Client: The target is an AlpA family phage regulatory protein from Thiothrix sp.: MTHEENLNMDKLLKLRDVIEMTSLSKTEIYRRMAKGTFPKSCKLGDNCSRWKQSDIQAWISKQVSHG

The starting binder is an antibody Fv: VH: QVQLPESGPRLVKPSETLSLTCSVSGESNNLYFLGVTWIRQHPGKGLEWIGNILFSRKTNYSPSLKTRLTISIDTSKNQFYLRLNSATAADTAVYYCARGNLAGRSRRHFILRMDVWGQGTTVTVSS VL: DIVMTQSPLSLPVTPGEPASISCRSSQSVLHSNGYNYLDWYLQKPGQSPQLLIYLASKRASGVPDRFSGSGSGTYFTLKISRVEAEDVGVYYCMQHRQPPHTFGQGTKVEIK

Predicted structure:
Amino acid sequence: MTHEENLNMDKLLKLRDVIEMTSLSKTEIYRRMAKGTFPKSCKLGDNCSRWKQSDIQAWISKQVSHG
Amino acid sequence: QVQLPESGPRLVKPSETLSLTCSVSGESNNLYFLGVTWIRQHPGKGLEWIGNILFSRKTNYSPSLKTRLTISIDTSKNQFYLRLNSATAADTAVYYCARGNLAGRSRRHFILRMDVWGQGTTVTVSS
Amino acid sequence: DIVMTQSPLSLPVTPGEPASISCRSSQSVLHSNGYNYLDWYLQKPGQSPQLLIYLASKRASGVPDRFSGSGSGTYFTLKISRVEAEDVGVYYCMQHRQPPHTFGQGTKVEIK
Repeated sequence: MTHEENLNMDKLLKLRDVIEMTSLSKTEIYRRMAKGTFPKSCKLGDNCSRWKQSDIQAWISKQVSHG
Repeated sequence: QVQLPESGPRLVKPSETLSLTCSVSGESNNLYFLGVTWIRQHPGKGLEWIGNILFSRKTNYSPSLKTRLTISIDTSKNQFYLRLNSATAADTAVYYCARGNLAGRSRRHFILRMDVWGQGTTVTVSS
Repeated sequence: DIVMTQSPLSLPVTPGEPASISCRSSQSVLHSNGYNYLDWYLQKPGQSPQLLIYLASKRASGVPDRFSGSGSGTYFTLKISRVEAEDVGVYYCMQHRQPPHTFGQGTKVEIK
């Protein structure tokens, strides 16, 4: 089962993936979400939060120094 | 395996717009792909940075090209575009695109590297 | 603009011997975050450039350990401990500490 490009179909990431990508702790992620400085999650039912891959990539890219 | 083929017209007339496309494939599982950089190489010369675009849509342009240059992205097609208006013979070069991938991070900074390059496409500006 | 100056511009080498290329920047490429924004590329004859070293000293994936980078601030060195025939090509240093990102002029390495 091989996926080609995923930019046409935006993946939903688990909290574990977001922590790995950003190196932010769970607490820091939710604190920033509450302040409006981190992408909002979407819900897949009760207690099942997900983030769009493109939103996380864009957030990381804003933190890139010197272009 | 990631690929970034560059494509577009190989012959451009002076004063017309040089337009290229970088089609990125093989990135479905690469969470650290963050943008694309364009570079060119004039015949017999070294490498010249043109500019980049990040997924945040931030762009940086070479000052010498900035007034003629547009770099853009179509995320639905995973394609990156270079447009250089008012072409002259001095724009004759091999044009490359390169993947910007995460190289390092600190508390407030993420750092990119150009770790995979396309094969390049030759553009000749001539009447 | 940060000007990158490489030395030598031409480097004939004998296989099995060491080689060294220097790169000097007109301004420091060391950031307060502790990283040197200095990368090295190799362009083999007829090919696209390939990344060898990033952030002054880190080897890119698949790059043999005979390649090493060192230096900080304004002066950097790429070393090849034992040159092989496949190492011929033009080597470039590049700074990305600030736009415009700039390359050195290139060092052409040839077998002699």

Where do they meet?

Consultant: Mainly along the target's helical surface around Met21, Gln57 and Ile60, and its tail from Val64 onward. H: and L: mark the binder's heavy and light chains, each numbered sequentially; unprefixed residues are the target's. All structures and outcomes here are computed, not measured. Each round is compared with the reference, the best design so far.

Client: The first round pairs H:G26A with H:N52D. H:Gly26 has no steady contact, and H:Asn52 grazes Gly67. Would you estimate that they strengthen, weaken or preserve binding?

Consultant: They weaken it, by this estimate. H:Ala26 only brushes Asn8, and H:Asp52 has no steady partner. The light chain also loses contacts with Ser65 and His66, which may outweigh small gains around CDR-H1.

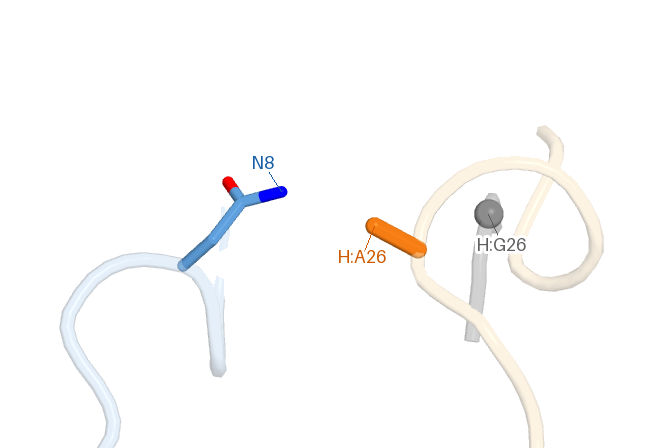
H:G26A near Asn8, with the old binder laid onto the new pose; in close-ups, old side chains are gray, new ones orange and target residues blue. The close-ups each come from a single predicted structure, whose polar contacts are dashed; the text counts only contacts that most of the models share.

Client: H:Phe33 hydrogen-bonds to Gln57 through its backbone, and H:Arg105 bonds to Ser23 and the Met21 backbone. Do H:F33E and H:R105Q improve binding?

Consultant: No, predicted binding is far worse. The variant cannot be placed reliably, so contacts offer no explanation.

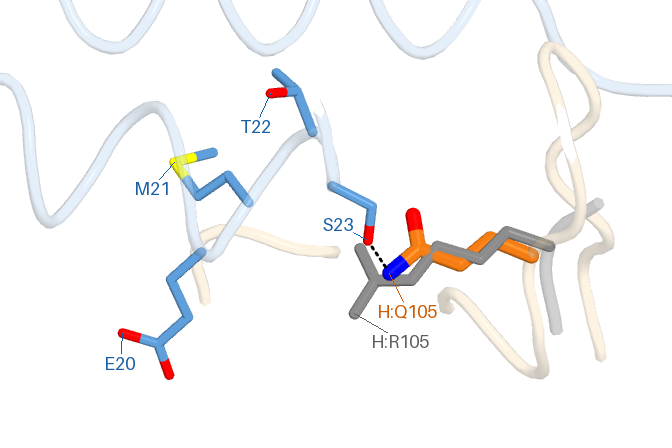
H:R105Q with Glu20, Met21, Thr22 and Ser23.

Client: H:Leu34 rests against Gln57 and Ile60, and H:Leu54 against Ser61 and Val64. Are H:L34Y and H:L54R together beneficial, detrimental or neutral?

Consultant: Detrimental, in the prediction. The pose is uncertain, but larger, more polar side chains may fit this partly hydrophobic surface poorly.

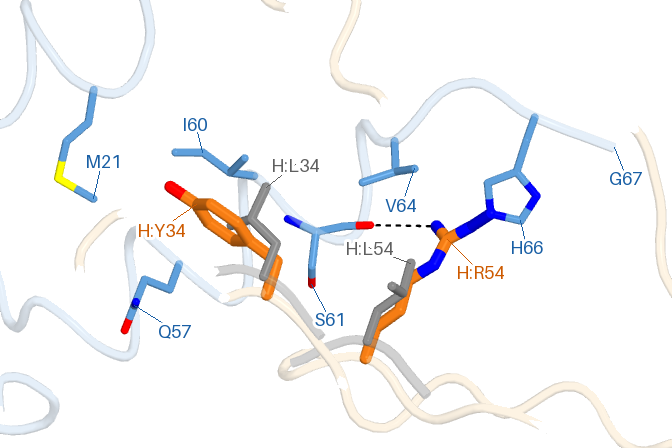
H:L34Y and H:L54R with Gln57, Ile60, Ser61 and Val64.

Client: H:Asn30 makes a backbone hydrogen bond to Gln57, while H:Ser56 bonds to Ser61 and touches Lys62. Would H:N30F with H:S56L mature affinity?

Consultant: No, predicted affinity erodes sharply, and no dependable pose emerges. Leucine lacks the hydroxyl that bonds to Ser61, though either edit could be responsible.

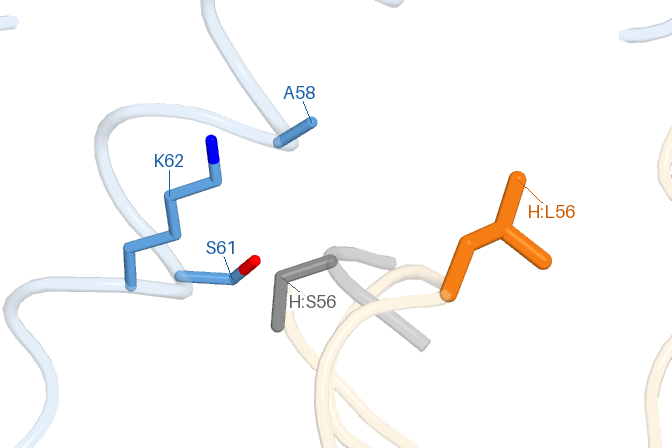
H:S56L laid onto the earlier pose, with Ala58, Ser61 and Lys62.

Client: H:Leu31 lies against Met21 and Gln53. How does H:L31D change affinity?

Consultant: It probably lowers it, by this prediction. The pose is unreliable, but aspartate plausibly gives up packing on Met21 and brings negative charge near Asp17 and Glu20.

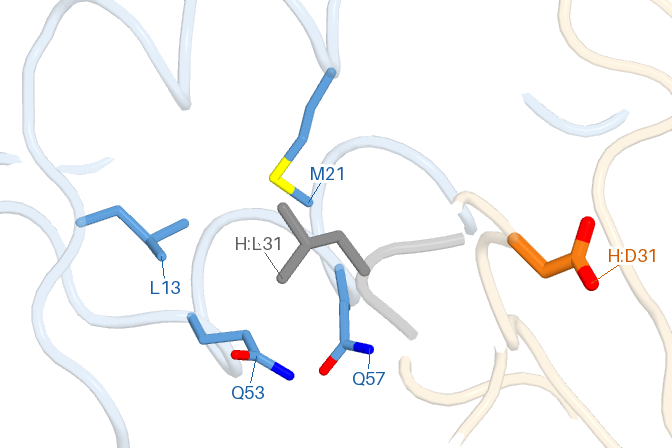
H:L31D laid onto the earlier pose, with Leu13, Met21, Gln53 and Gln57.

Client: H:Leu34 contacts Gln57 and Ile60, and L:Arg97 both touches and hydrogen-bonds to His66. Would H:L34R with L:R97Y compromise the binder's hold?

Consultant: Yes, severely, the prediction suggests. Without a trustworthy pose, I can only suspect that charge beside Ile60, or disturbed bonding to His66, is costly.

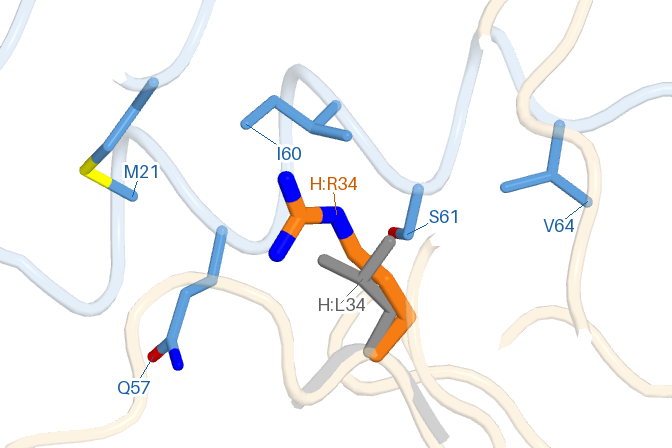
H:L34R laid onto the earlier pose, with Gln57, Ile60, Ser61 and Val64.

Client: Back to H:Leu31, beside Met21 and Gln53. What is your estimate for H:L31R: stronger, weaker or preserved binding?

Consultant: Stronger, by this estimate, and it becomes the reference. H:Arg31 keeps both contacts and adds a salt bridge to Asp17, while H:Tyr32 gains a hydrogen bond to Glu20. Arginine's long hydrocarbon stem seems to pack as leucine did, while its charged tip reaches the acidic patch.

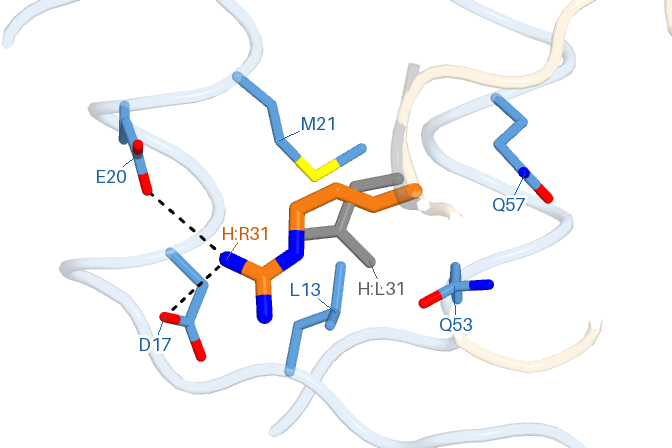
H:L31R with Asp17, Glu20, Met21 and Gln53.

Client: H:Phe33 holds Gln57 through its backbone, and H:Leu112 sits on Val64. Do H:F33L and H:L112M improve binding?

Consultant: Yes, in the prediction, and both join the reference. H:Leu33 keeps the backbone bond, and H:Met112 only skims Val64 and Gly67. H:Phe55 gains packing on Ser54 and Ala58, but bonds to Lys11 and Gln53 are lost, as is H:Leu54's contact with Val64. The contacts don't clearly explain the gain.

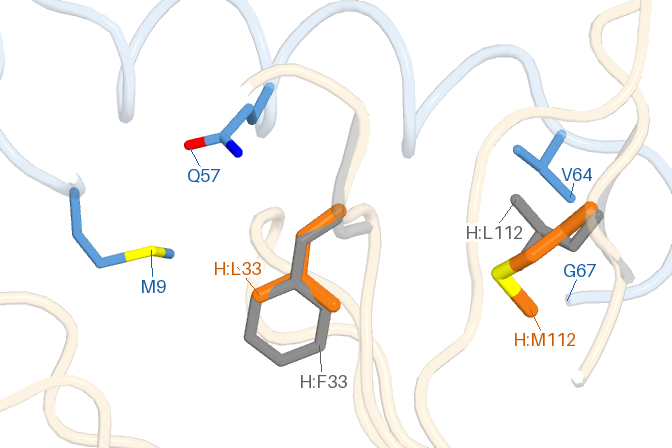
H:F33L and H:L112M with Gln57, Val64 and Gly67.

Client: H:Asn52 now bonds to the Gly67 backbone, and H:Phe110 nestles among Thr22, Trp59, Ile60, Gln63 and Val64. Which label fits H:N52D with H:F110P: beneficial, detrimental or neutral?

Consultant: Detrimental, as modelled. H:Asp52 loses the bond, and H:Pro110 no longer reaches Thr22 or Trp59. Proline's small ring probably underfills that space, and aspartate lacks asparagine's hydrogen-bond donor.

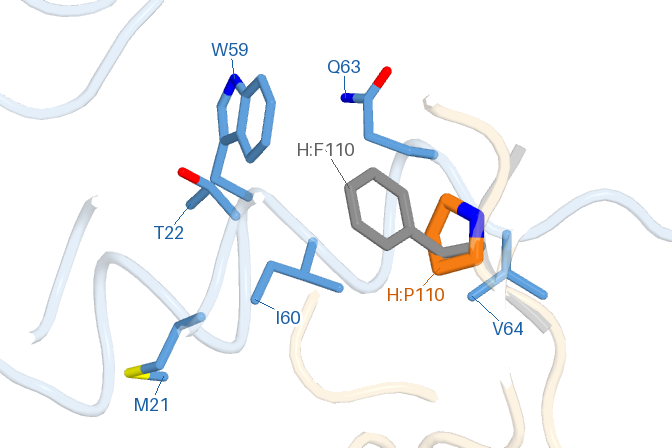
H:F110P with Thr22, Trp59, Ile60, Gln63 and Val64.

Client: H:Leu34 leans on Ile60. Would H:L34Q alone count as affinity-maturing?

Consultant: No, predicted affinity falls steeply. H:Gln34 still touches Ile60 and even bonds to the Ser61 backbone. Burying a polar amide against a hydrophobic residue probably costs more than that bond repays, consistent with the setbacks involving tyrosine and arginine here.

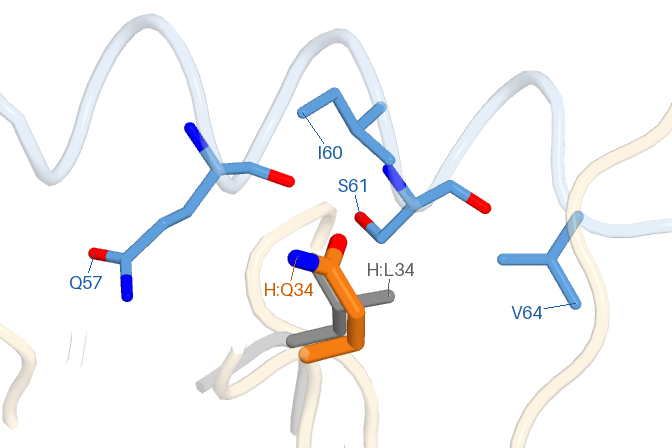
H:L34Q with Gln57, Ile60, Ser61 and Val64.

Client: H:Arg31 has its Asp17 salt bridge, packing on Met21 and Gln53, and a backbone bond to Gln57. H:Leu54 touches Ser61 and Gly67. How do H:R31H and H:L54H change affinity?

Consultant: They are expected to lower it greatly. H:His31 retains only the Met21 and Gln53 packing. H:His54 adds Val64 contact and bonds to the Ser61 and Gly67 backbones. The lost salt bridge is a likely cause, though a polar ring at H:54 may also hurt.

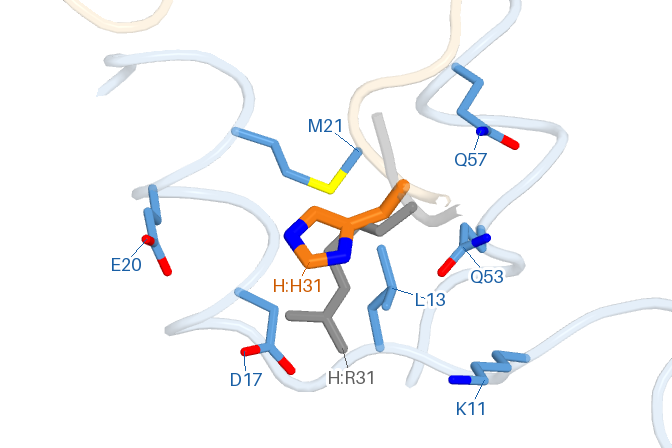
H:R31H with Asp17, Met21, Gln53 and Gln57.

Client: H:Arg31 pairs with Asp17, and H:Arg105 now bonds to Ser23 and the Glu20 backbone. Would H:R31W with H:R105K compromise the hold?

Consultant: Yes, the modelled hold loosens. H:Trp31 covers Asp17, Glu20, Met21 and Gln53 but forms no salt bridge, and H:Lys105 finds no steady partner. Broad packing apparently cannot replace what the arginines supply.

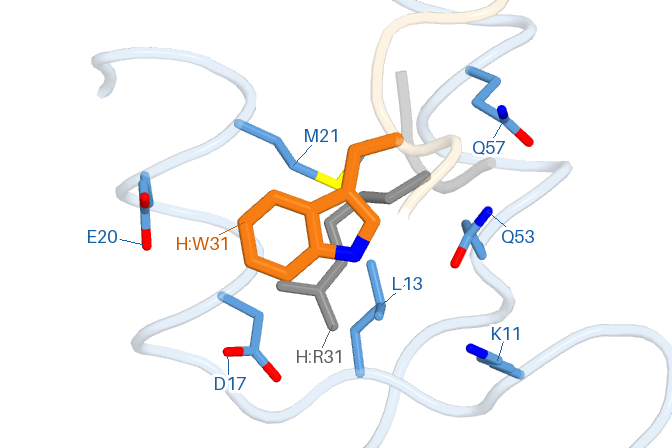
H:R31W with Asp17, Glu20, Met21 and Gln53.

Client: H:Phe55 spans Ser54, Gln57 and Ala58, and H:Arg105 holds Glu20 and Ser23. Would H:F55S with H:R105K strengthen, weaken or preserve binding?

Consultant: Weaken it greatly, by this estimate. H:Ser55 touches only Gln57, and H:Lys105 keeps only the Glu20 bond. The pose shifts, and H:Leu33 loses its bond to Gln57. The aromatic ring may help seat the binder on this helix.

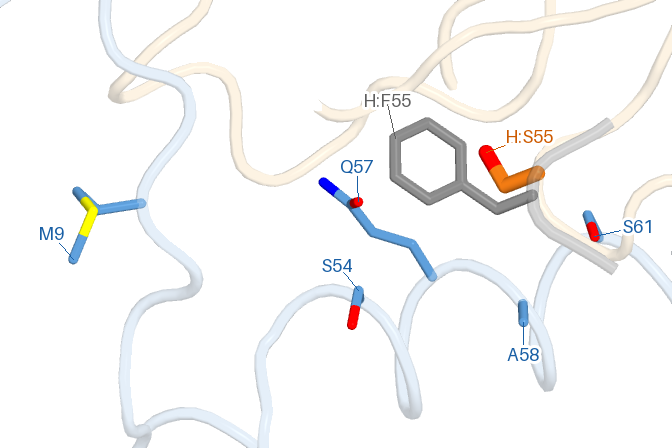
H:F55S with Ser54, Gln57 and Ala58.

Client: H:Gly26 has no lasting contact, and H:Tyr32 rests on Met21. Do H:G26Y and H:Y32L improve binding?

Consultant: No, they worsen predicted binding. H:Tyr26 finds no partner, and H:Leu32 leaves Met21 and merely grazes Gln57. Lost cover over Met21 may be the reason, though replacing glycine could also strain the loop.

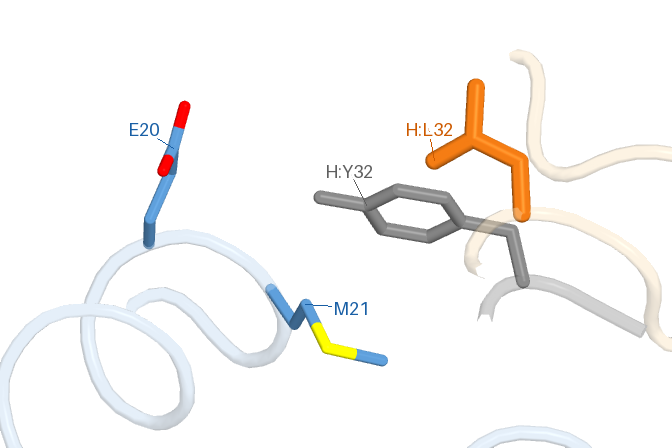
H:Y32L with Glu20 and Met21.

Client: H:Arg31 bridges to Asp17 and, like H:Tyr32, contacts Met21. Is H:R31Y with H:Y32K beneficial, detrimental or neutral?

Consultant: The prediction is detrimental. H:Tyr31 touches Met21 and Gln53 but loses the salt bridge, and H:Lys32 makes no steady contact. Moving the positive charge along by one residue apparently doesn't compensate, despite added contacts from CDR-H3.

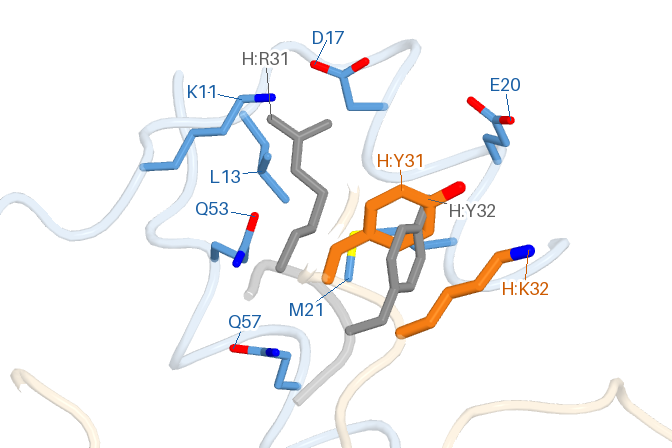
H:R31Y and H:Y32K with Asp17, Glu20, Met21 and Gln53.

Client: L:Tyr37 lies against Ser65, and L:His96 just brushes His66. Would L:Y37N with L:H96Y mature affinity?

Consultant: Yes, predicted affinity rises, and both enter the reference. L:Asn37 bonds to the Ser65 backbone, while L:Tyr96 settles against His66 and forms a backbone-to-backbone bond with Gly67. H:Leu102 also reaches Ile60. A closer grip on the tail probably outweighs H:Ser56 losing its side-chain bond to Ser61 and H:Arg105 approaching the like-charged Arg32. Neither edit can be credited alone.

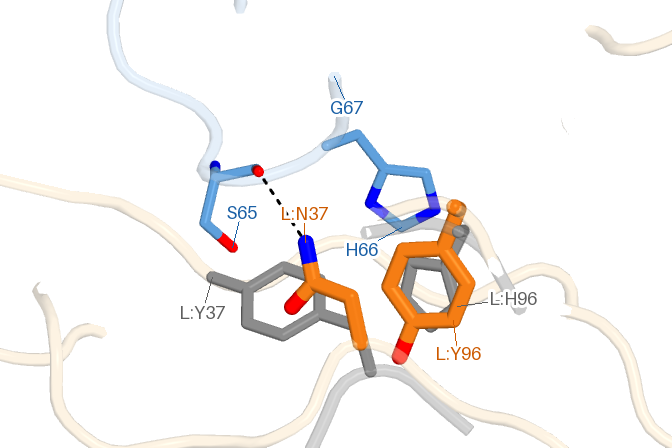
L:Y37N and L:H96Y with Ser65, His66 and Gly67.

Client: Which design is best overall?

Consultant: The one carrying H:L31R, H:F33L, H:L112M, L:Y37N and L:H96Y. It is predicted to bind far better than the start, with a confidently modelled interface: VH: QVQLPESGPRLVKPSETLSLTCSVSGESNNRYLLGVTWIRQHPGKGLEWIGNILFSRKTNYSPSLKTRLTISIDTSKNQFYLRLNSATAADTAVYYCARGNLAGRSRRHFIMRMDVWGQGTTVTVSS VL: DIVMTQSPLSLPVTPGEPASISCRSSQSVLHSNGYNNLDWYLQKPGQSPQLLIYLASKRASGVPDRFSGSGSGTYFTLKISRVEAEDVGVYYCMQYRQPPHTFGQGTKVEIK

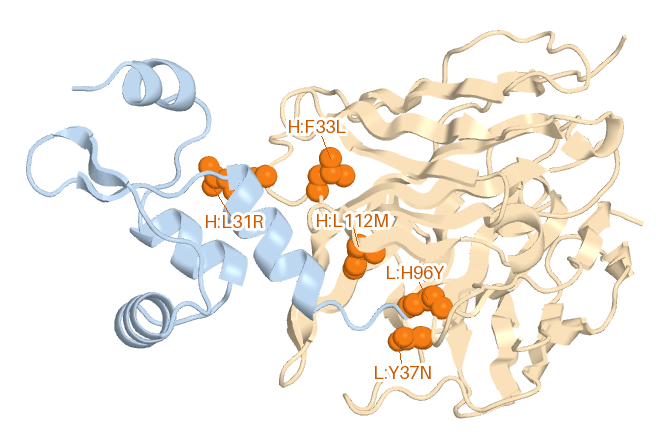
The whole final complex, with the target pale blue, the binder pale orange and side chains that differ from the start as orange spheres.

Client: What does this target want from a binder?

Consultant: The predictions favor arginine at H:31, packing on Met21 while pairing with Asp17, and hydrophobic leucine at H:34 against Ile60. Single edits support both.

The remaining evidence comes from paired edits. It favors aromatic rings at H:32 over Met21, at H:55 along Ser54 to Ala58, and at H:110 between Thr22, Trp59 and Val64. It also supports keeping H:Leu54, H:Ser56, H:Arg105 and CDR-H1's backbone bonds to Gln57, and accepting H:Leu33 with H:Met112. At the tail, L:Asn37 and L:Tyr96 together supply hydrogen bonds to the target's backbone and a ring against His66.

The predictions argue against negative charge at H:31, polar side chains at H:34, and shrinking those aromatic residues. An extra hydrogen bond is not enough if it puts a polar group where the target offers a hydrophobic surface.